# Shaping an antibody interface against a DUF3850 domain

This site asks an antibody to handle several kinds of chemistry at once. The target, a DUF3850 domain-containing protein from Eubacteriales, mixes acidic and basic side chains with hydrophobic patches and exposed backbone, spread across strands, a helix and a long C-terminal loop.

Target sequence: MKLHELKILPKFYEKVTSGEKRFEIRKDDRHFKVGDLIRLSEFDNDYTGRDCLFEIIYKLDGGNYGLEKGYCILSIKPYRTDTYLGLTR

Starting antibody Fv: VH: QVQLVESGGGVVQPGRSLRLSCAASGFTVSSYNMHWVRQAPGKGLEWVAIITFVEAKKYYADSVKGRFTISRDNSKNTLHLQMNSLRAEDTAIYYCARETNLVIRGTTAYMIDVWGQGTTVTVSS VL: QSVLTQPPSVSEAPRQRVTISCSGSSSNSRHESLNWYQQFPGKAPKLLIYYYDIRPSGVSDRFSGSKSGTSASLAISGLQSEDEAYYYCAAIHSIEGYVVFGGGTKLTVL

In silico complex, binder last:
């Protein structure tokens, strides 16, 4: 399991945190793997201070379906841990 | 139930070494960021070290960097702190602490949610 | 820059309300989470408020947190003698890999 640090534009940040956008298209220069984590940090000429953790649950490699070789599509879901704070038992 | 129990504290001379242990129950240590936090007599809380669950990355307070090593033993479900070149200012109660995270209002938030009861280290000639 | 400043002590009469401030700068922090801890003498700290204003299960609604700019506050209403303790704010900077504690505030119920 690795953690990848990535920037994201504010308009896309809103979409991924709302659950409307459940994927990322990225150049596969980080060797993304299913089970890895991504921290998407909102960035607009500088970091806004918002970020969220996501888990990669599926990876489609480029070279097919109109996706350029060397790119990938990552299916992501929000990452959460269990806690006794009364949120998960 | 979730519990942390520290051990290995004691009285040692300056320049000596000590190894602290923290036994975790009710959760898997390797699934959480784990911390050591200390408190000198009559003083406030001071963060010492973290080991991250992702990639087991280790970070230290400047006051202990190069002298202390945090580690975990996944087979025993324990956290450890190796303290070398001990100084009088290292005298404190040492707490083992678990960090968790949640998504709150569009961002991931982090908190220490479980503490042990501490083990006392006294560095004295 | 990651210094959290708290008053060393606060005091108030029973049944009244007290606030404890936590001031700090995190101008370059990209991942700061501020929390509050309660500590009785001889005991381990206990999580009291997480992420500025959320109470964990089992914490009385007499405790509340708030944020204004770079400052956070802990409020305790309906003060009781059992509220006498030390209170710490703490910021977790998970990208930088460290935690900062405020200096702590001793609460005395008069």
């Amino acid at each position: 399991m690795k953690l990848h640090e990535l920037k994201i534009l504010p308009k896309f940040y809103e979409k991924v945190t709302s659950g409307e956008k459940r994927f990322e298209i990225r150049k596969d220069d980080r060797h993304f793997k299913v089970g890895d984590l991504i921290r998407l940090s909102e960035f607009d000429n500088d970091y806004t201070g918002r970020d969220c953790l996501f888990e990669i649950i599926y990876k489609l490699d480029g070279g097919n379906y109109g996706l350029e070789k060397g790119y990938c599509i990552l299916s992501i879901k929000p990452y959460r841990t269990d806690t006794y704070l009364g949120l998960t038992r | 139930q979730v519990q942390l129990v520290e051990s290995g504290g004691g009285v040692v001379q300056p320049g000596r070494s000590l190894r602290l242990s923290c036994a975790a129950s009710g959760f898997t240590v390797s699934s959480y960021n784990m911390h050591w936090v200390r408190q000198a007599p009559g003083k406030g809380l001071e963060w010492v070290a973290i080991i991250t669950f992702v990639e087991a990355k280790k970070y230290y307070a400047d006051s202990v960097k190069g002298r202390f090593t945090i580690s975990r033993d996944n087979s025993k479900n324990t956290l450890h702190l190796q303290m070398n070149s001990l100084r009088a200012e290292d005298t404190a109660i040492y707490y083992c602490a678990r960090e968790t995270n949640l998504v709150i209002r569009g961002t991931t938030a982090y908190m220490i949610d479980v503490w042990g009861q501490g083990t006392t280290v006294t560095v004295s000639s | 820059q990651s210094v959290l400043t708290q008053p060393p002590s606060v005091s108030e009469a029973p049944r009244q309300r007290v606030t404890i401030s936590c001031s700090g700068s995190s101008s370059n922090s990209r991942h700061e989470s501020l929390n509050w801890y309660q500590q009785f003498p001889g005991k381990a700290p206990k999580l009291l408020i997480y992420y500025y204003d959320i109470r964990p299960s089992g914490v009385s609604d007499r405790f509340s947190g708030s944020k204004s700019g770079t400052s956070a506050s802990l409020a305790i209403s309906g003060l009781q003698s059992e509220d006498e303790a030390y209170y710490y704010c703490a910021a977790i900077h998970s990208i930088e890999g460290y935690v900062v504690f405020g200096g702590g505030t001793k609460l005395t119920v008069l």

Both the structures and the interface assessments behind each outcome come from computation, with nothing measured in the lab. HC and LC mark the binder's heavy and light chains, each numbered sequentially, and residues without either label belong to the target.

## Round 1: LC S94D

LC Ser94, in CDR-L3, only grazes Arg39. With aspartate there, the modelled interface deteriorates sharply, and no reliable binding pose emerges. A carboxylate near arginine looks attractive, but the acidic Asp51 is also close, so repulsion may outweigh any gain. The starting design remains the running best.

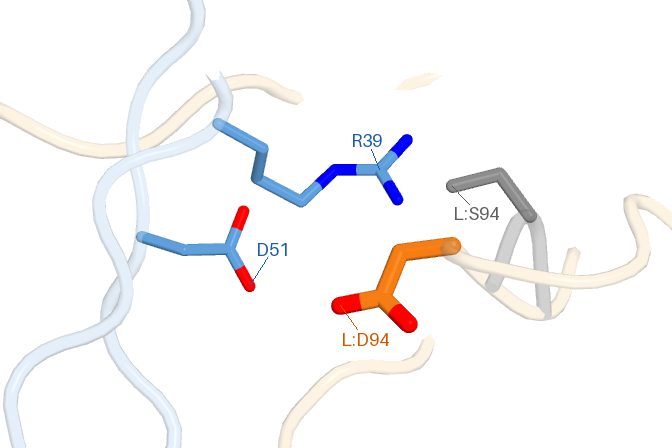
LC S94D overlaid on the earlier pose near Arg39 and Asp51, with the old side chain gray, the new one orange and target residues blue. Only one of the repeated predictions is pictured each time, with dashes for its possible hydrogen bonds; the text counts only contacts that most of the models share.

## Round 2: HC L102I

HC Leu102, in CDR-H3, rests against Thr83 and Leu87. Swapping it for its isomer is expected to hurt badly, and the change is dropped. The complex cannot be placed with confidence, leaving no contacts to explain why such a conservative swap costs so much.

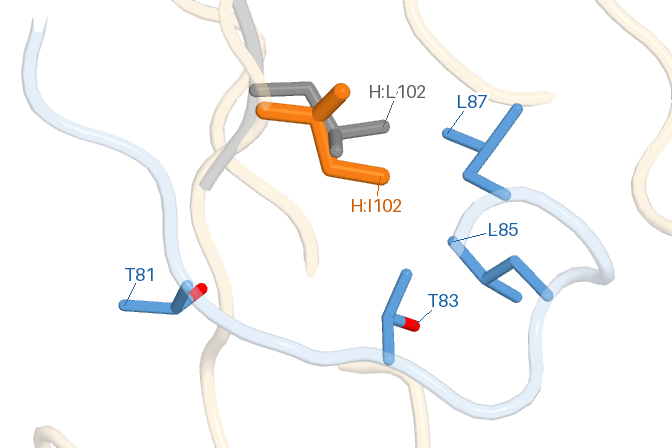
HC L102I overlaid on the earlier pose beside Thr83 and Leu87.

## Round 3: HC E55G, V103E and D113N

HC Glu55 in CDR-H2 lies against Lys2. In CDR-H3, HC Val103 brushes Cys52, Tyr79 and Arg80, while HC Asp113 meets Tyr84. The modelled interface deteriorates severely, so all three changes are discarded. No trustworthy pose remains. Losing the acid beside Lys2 or adding charge at a partly hydrophobic spot could contribute, but the effects cannot be separated.

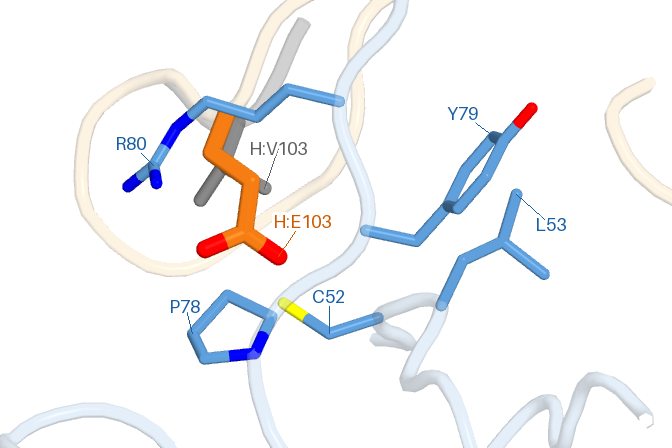
HC V103E overlaid on the earlier pose near Cys52, Tyr79 and Arg80.

## Round 4: HC G106R

HC Gly106, in CDR-H3, hydrogen-bonds through its backbone to Tyr13 in the target's helix. Arginine here is expected to help, and this becomes the running best.

The backbone bond survives. The new side chain forms a salt bridge with Glu14, hydrogen-bonds to the Glu14 backbone and to Thr17, and lies along Thr17 and Ser18. The gain probably comes from reaching a polar surface that glycine leaves unused.

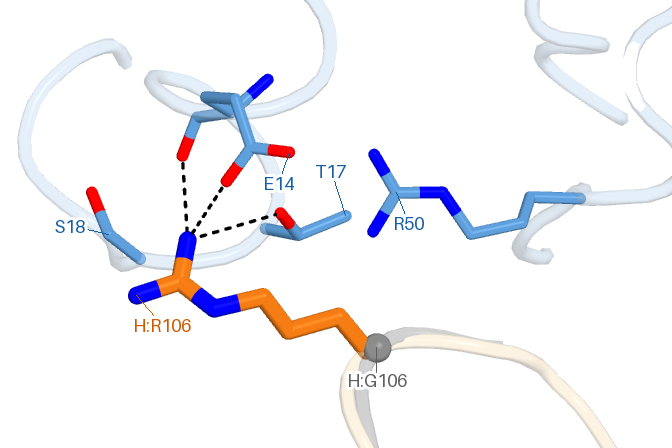
HC G106R beside Glu14, Thr17 and Ser18.

## Round 5: HC L102T, HC T108M and LC E32V

HC Leu102 now leans on Thr88. HC Thr108 pairs backbone to backbone with Asp51, and both touches Leu53 and hydrogen-bonds to its backbone. LC Glu32 has no lasting target contact. The modelled interface improves, and all three changes carry forward.

HC Thr102 hydrogen-bonds to Asp82, while neighbouring HC Asn101 gains a backbone pairing with that residue. HC Met108 gives up the bond to Leu53 but keeps the Asp51 pairing and covers both Cys52 and Leu53, a plausible fit for a flexible hydrophobic side chain. LC Val32 makes no steady contact either. No single change can take the credit.

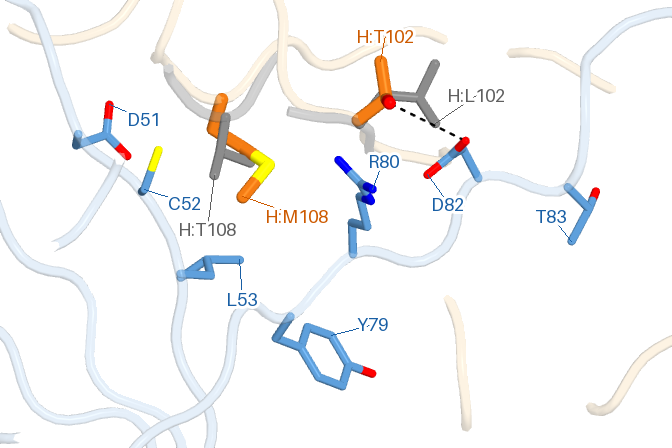
HC T108M and L102T with Asp51, Cys52, Leu53 and Asp82.

## Round 6: LC R30N

LC Arg30, in CDR-L1, lies against Tyr47 and hydrogen-bonds to it. Asparagine is expected to hurt considerably, so arginine stays.

The shorter residue loses steady contact with the target, the pose moves, and hydrogen bonds from CDR-H3 to Thr81 and Asp82 disappear. This suggests that reaching Tyr47 helps orient the whole Fv.

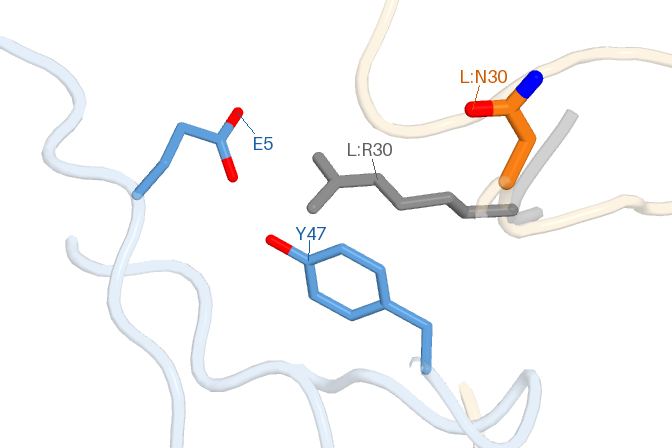
LC R30N near Glu5 and Tyr47.

## Round 7: HC T107D

HC Thr107 sits against Arg50 and hydrogen-bonds to the Asp51 backbone. The modelled interface deteriorates drastically with aspartate, and the running best stands. No dependable pose is found. Despite the nearby arginine, a carboxylate may be ill suited here, since it cannot donate a hydrogen bond as threonine does and would sit close to Asp51.

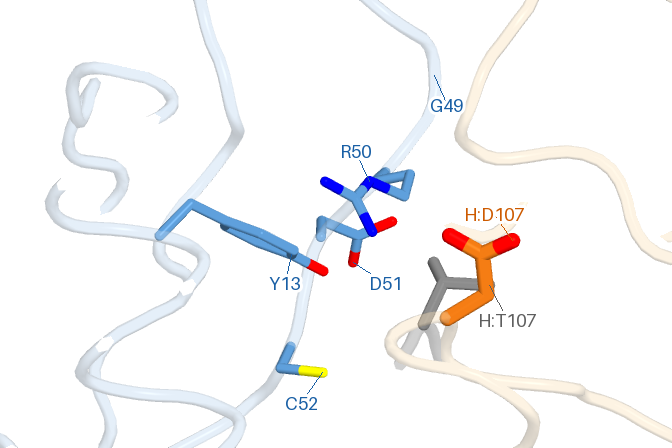
HC T107D overlaid on the earlier pose beside Arg50 and Asp51.

## Round 8: HC N101Y

HC Asn101 touches Arg80 and Thr81 and hydrogen-bonds with Thr81 and Asp82. With tyrosine, the modelled interface improves, giving a new running best.

HC Tyr101 settles against Leu53 and Arg80 and hydrogen-bonds to the backbone of Tyr79 and Arg80. The pose adjusts: HC Thr100 loses its bonds to Thr81, while HC Ser31 gains one to Arg80 and HC Tyr110 one to Asp51. A ring that covers hydrophobic surface while carrying a hydroxyl seems to suit this spot, though the rearrangement may also contribute.

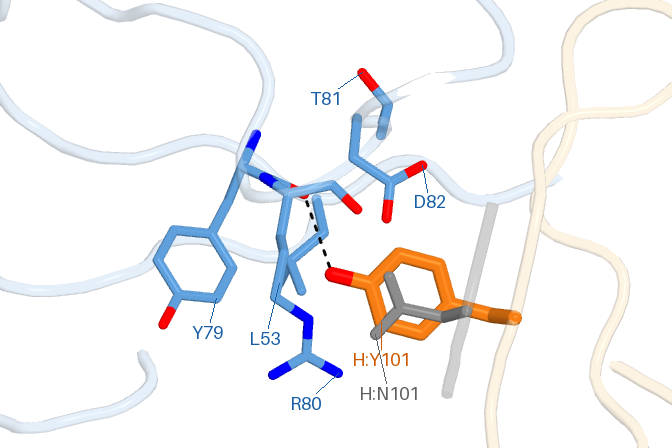
HC N101Y among Leu53, Tyr79, Arg80 and Thr81.

## Round 9: HC T102M, HC M108I and LC I95L

HC Thr102 has no persistent contact in the current pose. HC Met108 spans Asp51 to Leu53, and LC Ile95 touches Arg39 and Asp51. Together these changes are expected to hurt a great deal, and none is kept.

HC Met102 reaches Leu87, HC Ile108 retains methionine's partners, and LC Leu95 trades Asp51 for Glu5. LC Arg30 loses a salt bridge it has by now formed with Glu5. That may matter, but other contacts are gained, and the overall pattern does not account for so large a drop.

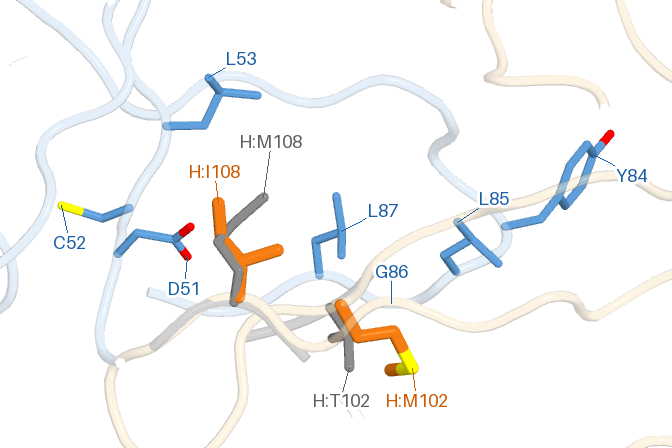
HC M108I and T102M with Asp51, Cys52, Leu53 and Leu87.

## Round 10: HC S31Y, Y101P and R105Y

HC Ser31, in CDR-H1, bonds to Arg80 through its backbone. HC Tyr101 engages Leu53, Tyr79 and Arg80, and HC Arg105 skims Arg50. The modelled interface deteriorates steeply, and the set is rejected.

HC Tyr31 has no stable contact, HC Pro101 just brushes Thr81, and HC Tyr105 still only skims Arg50. Losing the tyrosine at HC 101 is a reasonable suspect, although this round does not isolate it.

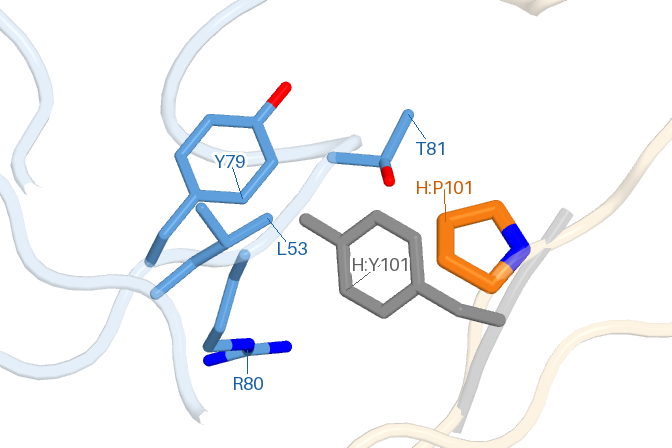
HC Y101P near Leu53, Arg80 and Thr81.

## Round 11: HC E55D, V103L and R106D

HC Glu55 touches Lys2 and hydrogen-bonds to the Leu3 backbone. HC Val103 meets Thr81, and HC Arg106 engages the helix, including Glu14. The combination is expected to hurt severely and goes no further.

The prediction yields no credible pose. Putting aspartate opposite Glu14 could create repulsion, but the shorter acid at HC 55 and the larger residue at HC 103 may share the blame.

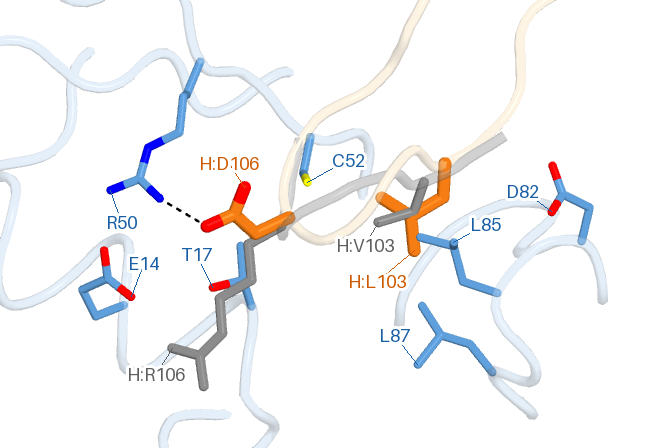
HC R106D and V103L overlaid on the earlier pose with Glu14, Thr17, Cys52 and Asp82.

## Round 12: HC S31F

HC Ser31, with its backbone bond to Arg80, now changes alone. The modelled interface deteriorates, so serine is retained.

Like tyrosine before it, phenylalanine finds no steady partner and the Arg80 bond disappears. HC Tyr101 also slips off Leu53. A bulky ring probably disturbs the close approach this backbone needs.

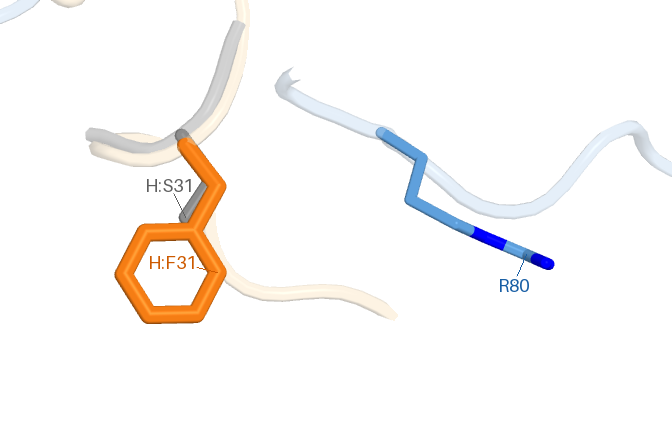
HC S31F beside Arg80.

## Round 13: HC R106N

HC Arg106 bonds to Tyr13 and Glu14 and lies along Thr17 and Ser18. With asparagine, the modelled interface is essentially unchanged, and the running best keeps arginine.

HC Asn106 preserves the Tyr13 backbone bond and hydrogen-bonds to Glu14 and Thr17. The salt bridge therefore looks dispensable, provided the side chain can still donate hydrogen bonds to the helix.

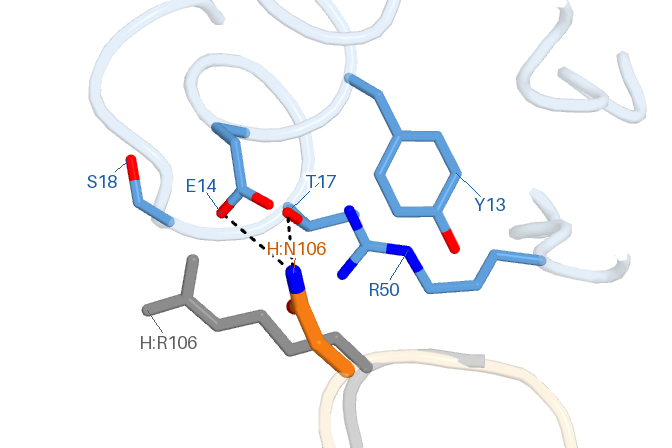
HC R106N beside Tyr13, Glu14 and Thr17.

## Round 14: HC R98N

HC Arg98, at the base of CDR-H3, has no consistent contact with the target. Asparagine is expected to help, and the variant becomes the running best.

HC Asn98 only grazes Leu85, but HC Phe27 now meets Leu85 and HC Thr100 meets Thr83 and Tyr84, while HC Tyr101 loses its bond to Tyr79. The benefit appears indirect: removing a long, charged side chain may let the target's C-terminal loop settle closer.

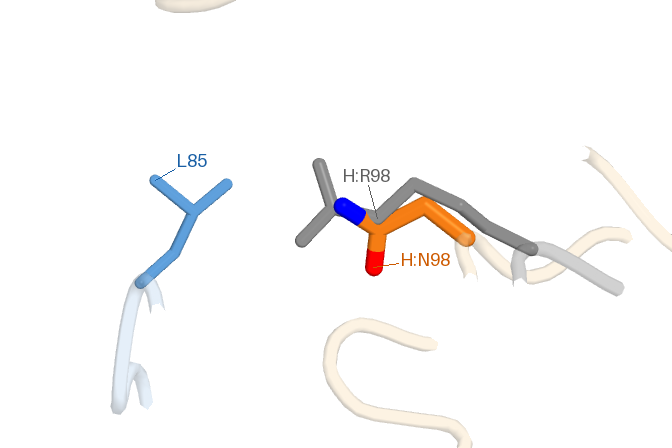
HC R98N near Leu85.

## Round 15: LC R30L

LC Arg30 forms a salt bridge with Glu5 and rests on Tyr47. Leucine is expected to hurt, so the change is not adopted.

LC Leu30 keeps the Tyr47 contact but cannot pair with Glu5, and several packing contacts elsewhere are lost. Together with the asparagine result, this suggests the position benefits from both arginine's reach and its polar tip.

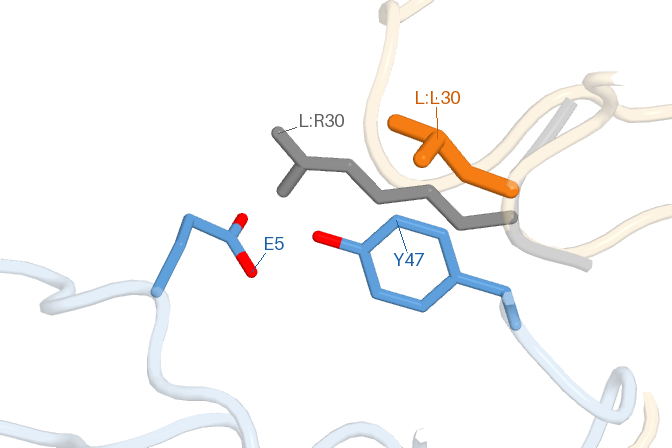
LC R30L near Glu5 and Tyr47.

## What this target wants from a binder

The best design overall comes from round 14. It carries HC R98N, N101Y, L102T, G106R and T108M, plus LC E32V, and its confidently modelled interface is far better than the starting one.

Final sequence: VH: QVQLVESGGGVVQPGRSLRLSCAASGFTVSSYNMHWVRQAPGKGLEWVAIITFVEAKKYYADSVKGRFTISRDNSKNTLHLQMNSLRAEDTAIYYCANETYTVIRRTMAYMIDVWGQGTTVTVSS VL: QSVLTQPPSVSEAPRQRVTISCSGSSSNSRHVSLNWYQQFPGKAPKLLIYYYDIRPSGVSDRFSGSKSGTSASLAISGLQSEDEAYYYCAAIHSIEGYVVFGGGTKLTVL

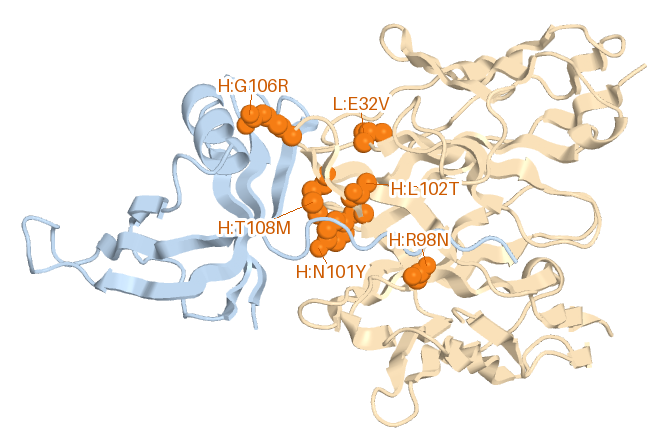
The final complex, with the target pale blue, the binder pale orange and the changed side chains shown as orange spheres.

The predictions favor an interface built around CDR-H3. They prefer tyrosine at HC 101 against Leu53 and Arg80, and a hydrogen-bond donor such as arginine or asparagine at HC 106 facing Glu14 and Thr17. HC Thr107 and HC Met108 hold the Asp51 backbone, with methionine also covering Cys52 and Leu53, though its individual benefit is untested.

Around that core, the models favor arginine at LC 30 for Glu5 and Tyr47, a small serine at HC 31 beside Arg80, and asparagine over arginine at HC 98. There, Leu85 nestles among HC Val2, HC Phe27, HC Tyr32 and HC Val114. At another edge, HC Phe53, HC Val54 and HC Glu55 cover Leu37, Tyr79 and the target's N-terminus.

The predictions argue against new acids near Asp51, at LC 94 or HC 107, against aromatic bulk at HC 31, and against shortening LC Arg30. Even conservative swaps need checking, since isoleucine for leucine at HC 102 is enough to lose a reliable pose.